The target is a CARD domain-containing protein from Poeciliinae fish, and the sequence used may be a single domain of it.

Target sequence: MNLVPVRPKFVEKVSEEILKRLLDDLLSDGVFNHSEIEGILQKNPIRADKARDTIDAVMNKGQRACRLMIKRLHHRDPTLSNQKKLNI

The site is mostly helical. Its hydrophobic residues, including Met1, Val6, Phe10, Ile70 and Leu73, lie among the polar and charged Lys9, Lys13, Arg67, Lys71, His74 and Asp77. The starting design, a 66-residue minibinder, meets it mainly through helices 1 and 4.

Starting sequence: SPEEAARFQAELVKFLFEYFEKQFPELARFVRENKGEGLAEYVEENGKDESLRELAESYLRYLQSQ

Folding the sequences together gives this model.
Amino acid sequence: MNLVPVRPKFVEKVSEEILKRLLDDLLSDGVFNHSEIEGILQKNPIRADKARDTIDAVMNKGQRACRLMIKRLHHRDPTLSNQKKLNI
Amino acid sequence: SPEEAARFQAELVKFLFEYFEKQFPELARFVRENKGEGLAEYVEENGKDESLRELAESYLRYLQSQ
């Protein structure tokens, strides 16, 4: 799955808080190591630049990384309420 | 604001799953038509790709939240 068409929307919409949580999720998934995450966060003081560097790095990691990023972004959607779990 | 950030995240997720439907139209149709039943077997028959199965499961949860 190619994230190039996703990149503009991701950069525009993702909050810094969700971005940091996404990076933690991707660390847990083995997509990034601590050094890579620290580099993204320290190199890029502006939210949009953090987002650009994140999605570009994920795309360079391959299709598995891209799929995991999408899954983790959905996991962080605050509109998914606990009421829904009773029906699933 | 927290409310704006939540709205933006929901818009991003909607876009991601619309894009998923374009990239994996047969898998997306399978999930919709079978309500996720047999998904593990379907993905296994079409490749041993756990990340794709996990993404398809996320898609099912997204559809159920609509």
């Amino acid at each position: 799955m190619n994230l190039v068409p996703v990149r503009p929307k991701f950069v525009e919409k993702v909050s810094e808080e969700i971005l940091k949580r996404l990076l933690d999720d991707l660390l847990s998934d083995g997509v990034f190591n601590h050094s890579e995450i620290e580099g993204i966060l320290q190199k890029n003081p502006i939210r949009a630049d953090k987002a650009r560097d994140t999605i570009d790095a994920v795309m360079n990691k391959g299709q598995r990384a891209c799929r995991l990023m999408i899954k983790r972004l959905h996991h962080r959607d605050p509109t998914l309420s606990n009421q829904k779990k009773l029906n699933i | 604001s927290p409310e704006e950030a939540a709205r933006f995240q929901a818009e991003l997720v909607k876009f991601l799953f619309e894009y998923f439907e374009k990239q994996f139209p047969e898998l997306a149709r399978f999930v919709r038509e079978n309500k996720g039943e047999g998904l593990a077997e379907y993905v296994e028959e079409n490749g041993k790709d756990e990340s794709l199965r996990e993404l398809a499961e996320s898609y099912l949860r997204y559809l159920q939240s609509q």

All structures and effects on binding here are computed predictions, not measurements. Each mutant is made from the template, the best binder up to that point.

## Mutant 1: Leu55Tyr

Leu55Tyr is predicted to be very harmful and is dropped. In the template, Leu55 on helix 4 sits against target Met1, Arg67 and Ile70. The mutant cannot be placed reliably, perhaps because this spot has no room for an aromatic ring.

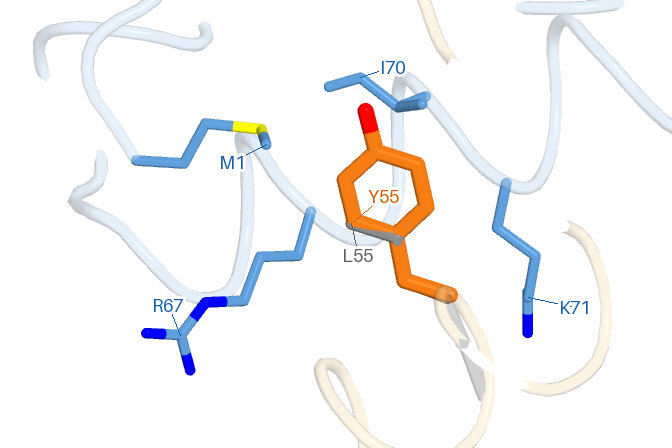
Leu55Tyr overlaid on the template's pose near target Met1, Arg67 and Ile70, with the old side chain gray, the new one orange and target residues blue. Each close-up shows one of several predicted models, with close polar atoms joined by dashes; the text follows the consensus of the predictions, so the two can differ.

## Mutant 2: Phe8Asn

With Phe8Asn, predicted affinity increases greatly, and this becomes the template. Both side chains touch target Lys13 from helix 1, so contacts alone do not explain the gain. A polar amide may suit that charged neighbor better than a phenyl ring.

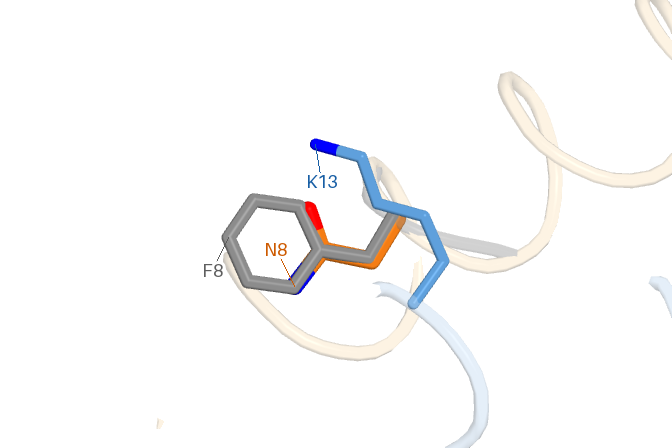
Phe8Asn beside target Lys13.

## Mutant 3: Positions 15, 19, 20 and 49

Together, Phe15Asp, Tyr19Arg, Phe20Leu and Asp49Tyr send computed binding far down, and none is kept. The template's three helix 1 rings cover target Met1, Val6 and nearby residues, while its loop residue Asp49 pairs with target Arg67. No dependable pose emerges for the mutant, and no single change can be blamed.

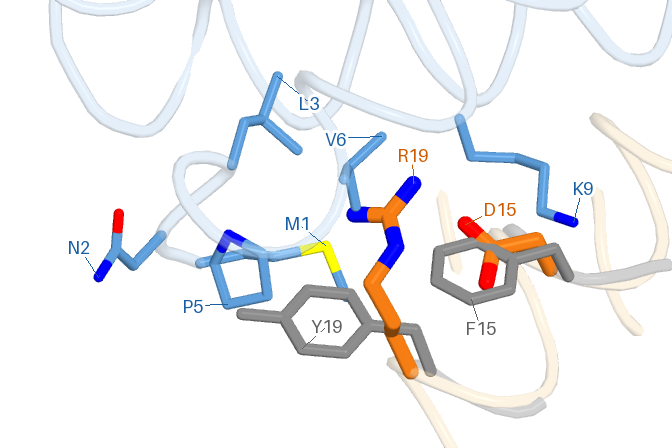
Tyr19Arg and Phe15Asp overlaid on the template's pose near target Met1, Val6 and Lys9.

## Mutant 4: Phe15Ile

The Phe15Ile mutant is predicted to bind more tightly and becomes the template. Isoleucine keeps the contact with target Lys9 but leaves target Val6, while binder Leu12 gains target Lys13. The smaller hydrophobic group may let helix 1 settle better.

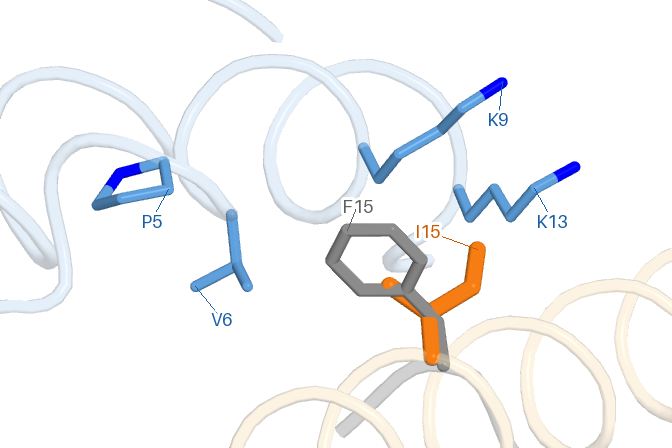
Phe15Ile with target Val6, Lys9 and Lys13.

## Mutant 5: Positions 6, 15, 17 and 53

Ala6Leu, Ile15Glu, Phe17Leu and Arg53Lys are expected to give a much weaker binder, so the template stands. Binder Glu15 forms a salt bridge with target Lys9, and the new leucines touch target Pro78 and His74, but binder Glu11 and Leu12 lose their packing against target Lys13. The added charge pair apparently cannot offset the combined cost.

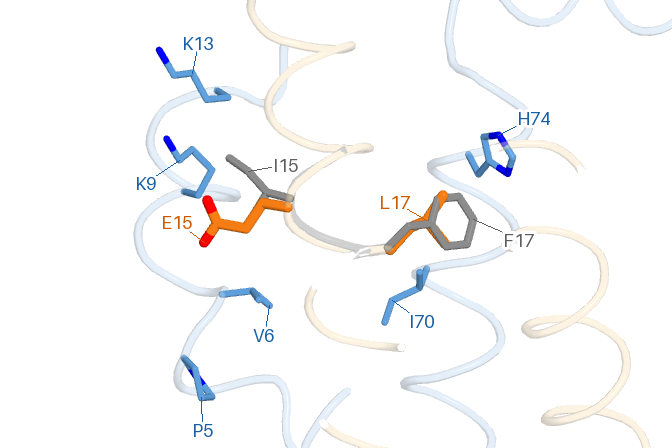
Ile15Glu and Phe17Leu with target Lys9, Lys13 and His74.

## Mutant 6: Positions 9, 48, 53 and 61

With Gln9His, Lys48Leu, Arg53Lys and Arg61Glu, computed binding goes up, and all four enter the template. Binder His9 preserves glutamine's contacts, including a hydrogen bond to the target's Leu73 backbone. On helix 4, Glu61 rests against target His74, which arginine only grazed, and hydrogen-bonds to target His75. Binder positions 48 and 53 make no lasting contact. The Glu61 contacts may contribute, but no change is tested alone.

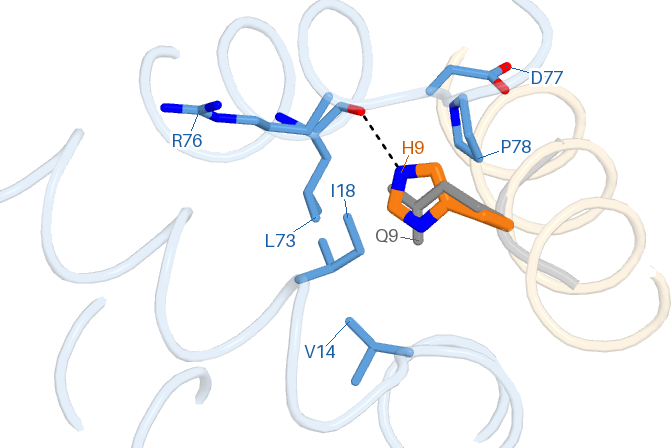
Gln9His among target Ile18, Leu73, Asp77 and Pro78.

## Mutant 7: Phe24Met

Phe24Met is predicted to be harmless but brings no gain and is not kept. This binder loop position goes from packing against target Met1 to brushing it, suggesting that the contact matters little.

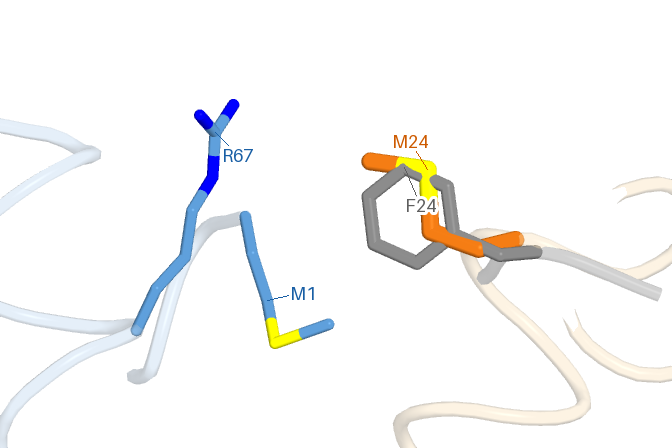
Phe24Met near target Met1 and Arg67.

## Mutant 8: Positions 10, 15, 17 and 61

When Ala10Ser, Ile15Lys, Phe17Leu and Glu61Asp are combined, predicted affinity decreases, and the template stays. Binder Ser10 gains a hydrogen bond to target Asp77, but the shorter Asp61 loses the one to target His75. Binder Lys15 also brings positive charge beside target Lys9. Either drawback could matter, though the effects cannot be separated.

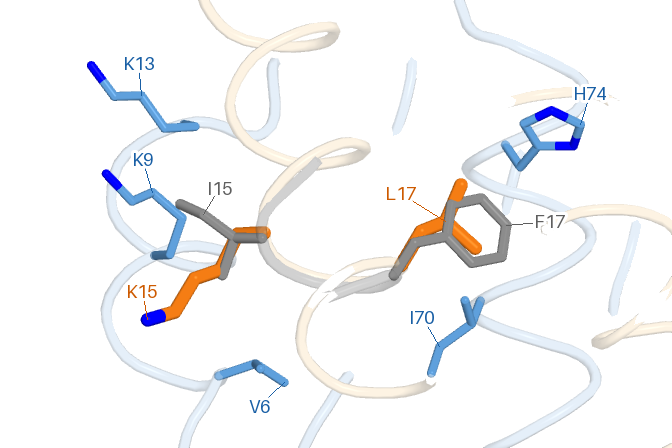
Ile15Lys and Phe17Leu with target Val6, Lys9 and His74.

## Mutant 9: Ser65Ala

Ser65Ala leaves computed binding about level and is set aside. Near the end of helix 4, serine has no stable partner, whereas alanine makes a backbone hydrogen bond to target Gln83. This peripheral bond seems to add little.

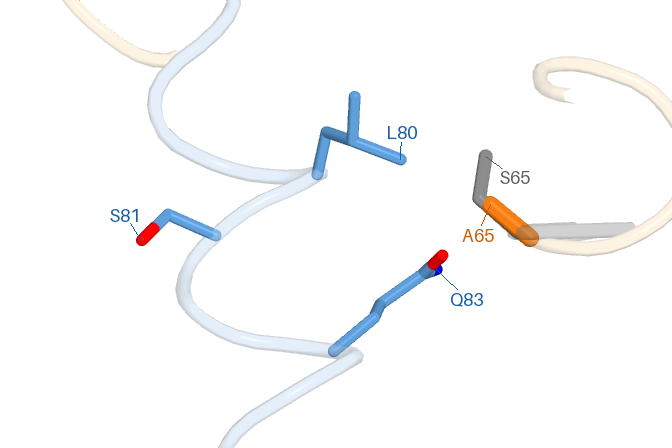
Ser65Ala near target Leu80, Ser81 and Gln83.

## Mutant 10: Phe24Ile

The Phe24Ile mutant is expected to bind about as well as the template, which is retained. Like methionine, isoleucine only skims target Met1, so the ring here appears dispensable.

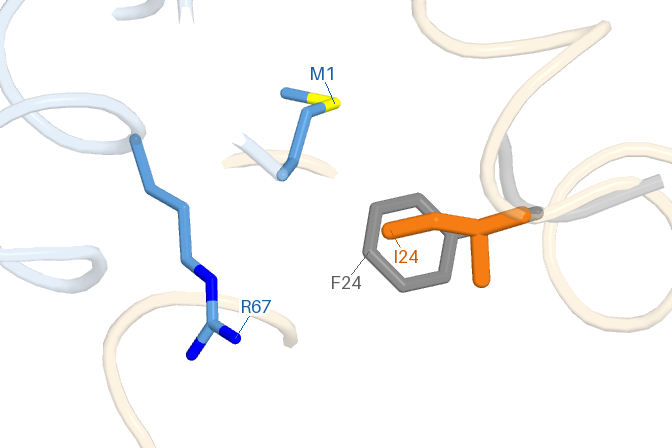
Phe24Ile near target Met1 and Arg67.

## Mutant 11: Ser58Glu

Ser58Glu is predicted to be harmful and is dropped. On helix 4, glutamate keeps serine's contact with target Lys71 and adds hydrogen bonds to target His74 and His75. However, binder Glu61 loses its own bond to that His75, and binder Leu12 leaves target Lys9. The two glutamates may compete for one partner.

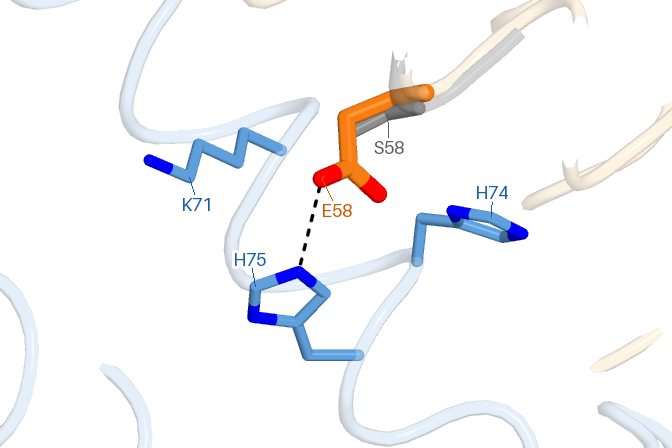
Ser58Glu with target Lys71, His74 and His75.

## Mutant 12: Leu52Val

After Leu52Val, predicted affinity is essentially unchanged, so leucine stays. Valine still reaches target Arg67 from helix 4, although binder Ser51 stops packing against it. A shorter hydrophobic side chain seems sufficient.

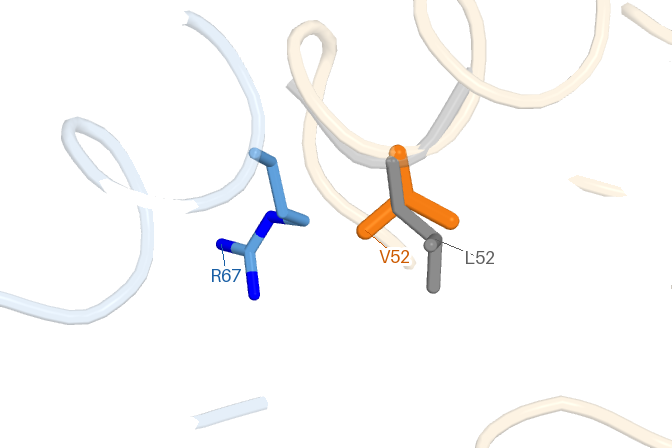
Leu52Val beside target Arg67.

## Mutant 13: Leu55Arg

The Leu55Arg mutant is predicted to bind far more weakly and is discarded. Its placement is uncertain. Arginine would put charge where leucine meets the target's nonpolar Met1 and Ile70, and might also repel target Arg67. Taken with tyrosine, this suggests a need for a compact, nonpolar side chain.

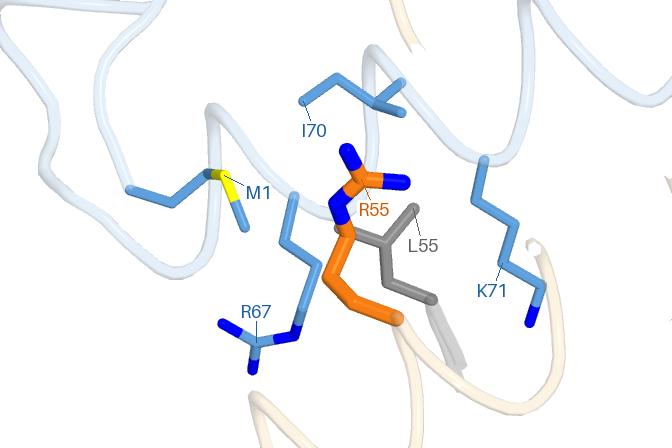
Leu55Arg overlaid on the template's pose near target Met1, Arg67 and Ile70.

## Mutant 14: Asn8Glu

Asn8Glu is predicted to be neutral and is not adopted. Glutamate adds a salt bridge to the existing contact with target Lys13, but binder Glu11 loses its own, and the new charge lies near target Glu12. These effects may cancel.

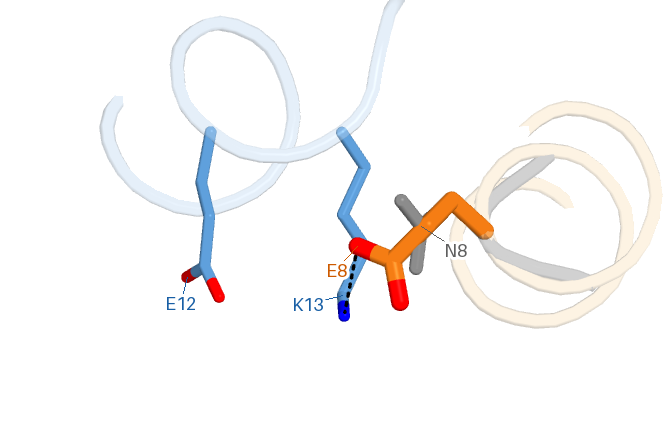
Asn8Glu beside target Glu12 and Lys13.

## Mutant 15: Tyr19Lys

With Tyr19Lys, computed binding goes down, and tyrosine is retained. From helix 1, tyrosine covers target Met1, Asn2, Pro5 and Val6 and hydrogen-bonds to the Asn2 backbone, whereas lysine keeps only Val6. Binder Gln23 takes over that bond, so the cost probably lies in lost packing, including that of binder Phe24 and Leu55 against target Met1.

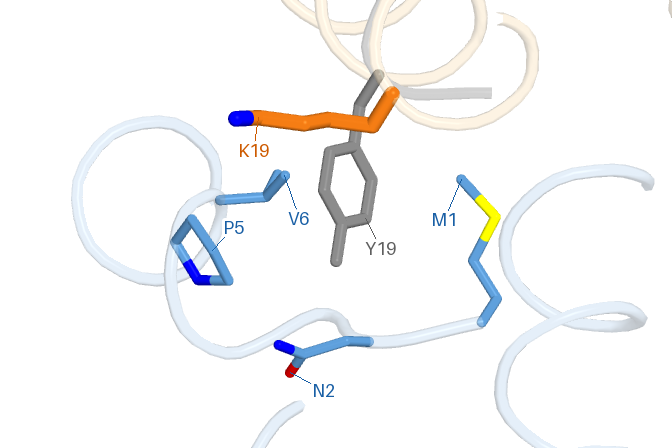
Tyr19Lys with target Met1, Asn2, Pro5 and Val6.

## Mutant 16: Leu16Ile

Leu16Ile is expected to make a much weaker binder and is rejected. Both isomers contact target Val6 and Ile70, but isoleucine misses target Leu73, and binder Tyr19 loses target Met1 and Asn2. Branching closer to the backbone may shift how helix 1 sits.

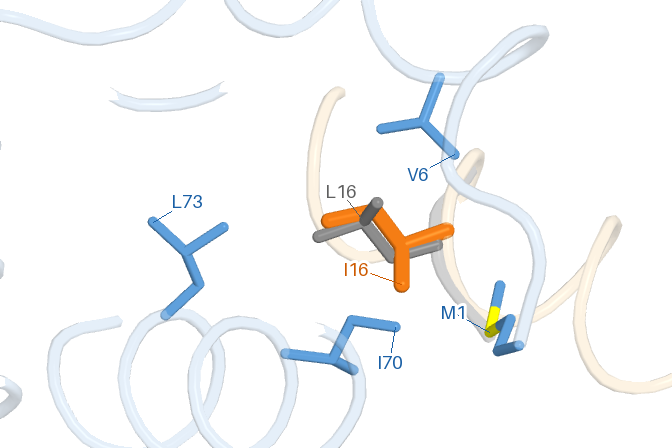
Leu16Ile among target Val6, Ile70 and Leu73.

## Mutant 17: Ser51Arg

For Ser51Arg, predicted affinity decreases sharply, and the template stands. Serine on helix 4 touches target Arg64 and hydrogen-bonds to target Arg67. Arginine adds contact with target Leu68 but loses that bond, and binder Glu61 loses its bond to target His75. Crowding and repulsion among the arginines are plausible causes.

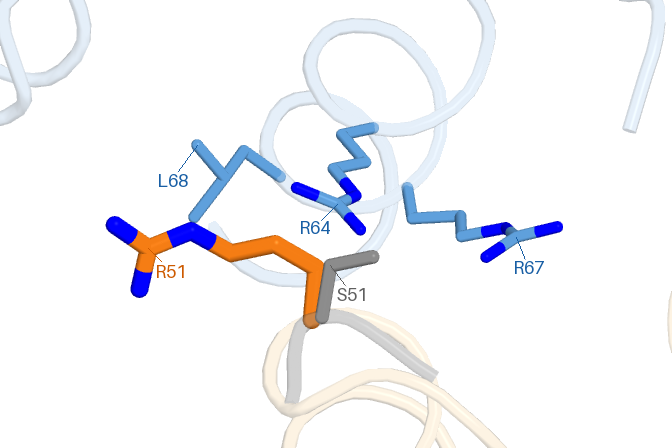
Ser51Arg with target Arg64, Arg67 and Leu68.

## The resulting design

Mutant 6 is the best overall, carrying Phe8Asn, Gln9His, Phe15Ile, Lys48Leu, Arg53Lys and Arg61Glu. It is predicted to bind far more tightly than the starting design, with a confidently modelled interface.

Final sequence: SPEEAARNHAELVKILFEYFEKQFPELARFVRENKGEGLAEYVEENGLDESLKELAESYLEYLQSQ

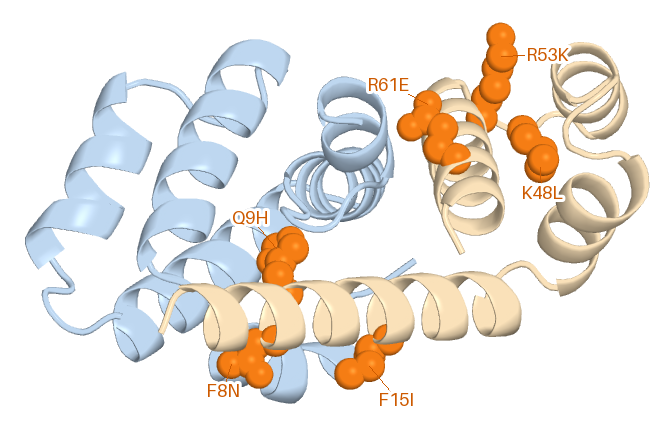
The final complex, with the target pale blue, the binder pale orange and side chains that differ from the start as orange spheres.

## What the target wants

The predictions favor an interface carried by binder Leu16, Tyr19 and Leu55, which together cover target Met1, Val6, Ile70 and Leu73. Shape appears to matter as much as hydrophobicity, since even isoleucine at 16 is costly. Around these, they favor polar asparagine or glutamate at binder position 8, isoleucine at 15 and small serines at 51 and 58. Binder His9 and Glu61 are supported only as part of a group, while positions 24, 52 and 65 tolerate the modest changes tried.

On the binder, the predictions argue against tyrosine or arginine at 55, arginine at 51, lysine at 19 and glutamate at 58 alongside Glu61. Charge at 15 and leucine at 17 are also suspect, though both appear only in combinations. New polar contacts bring no predicted gain here when they displace existing ones.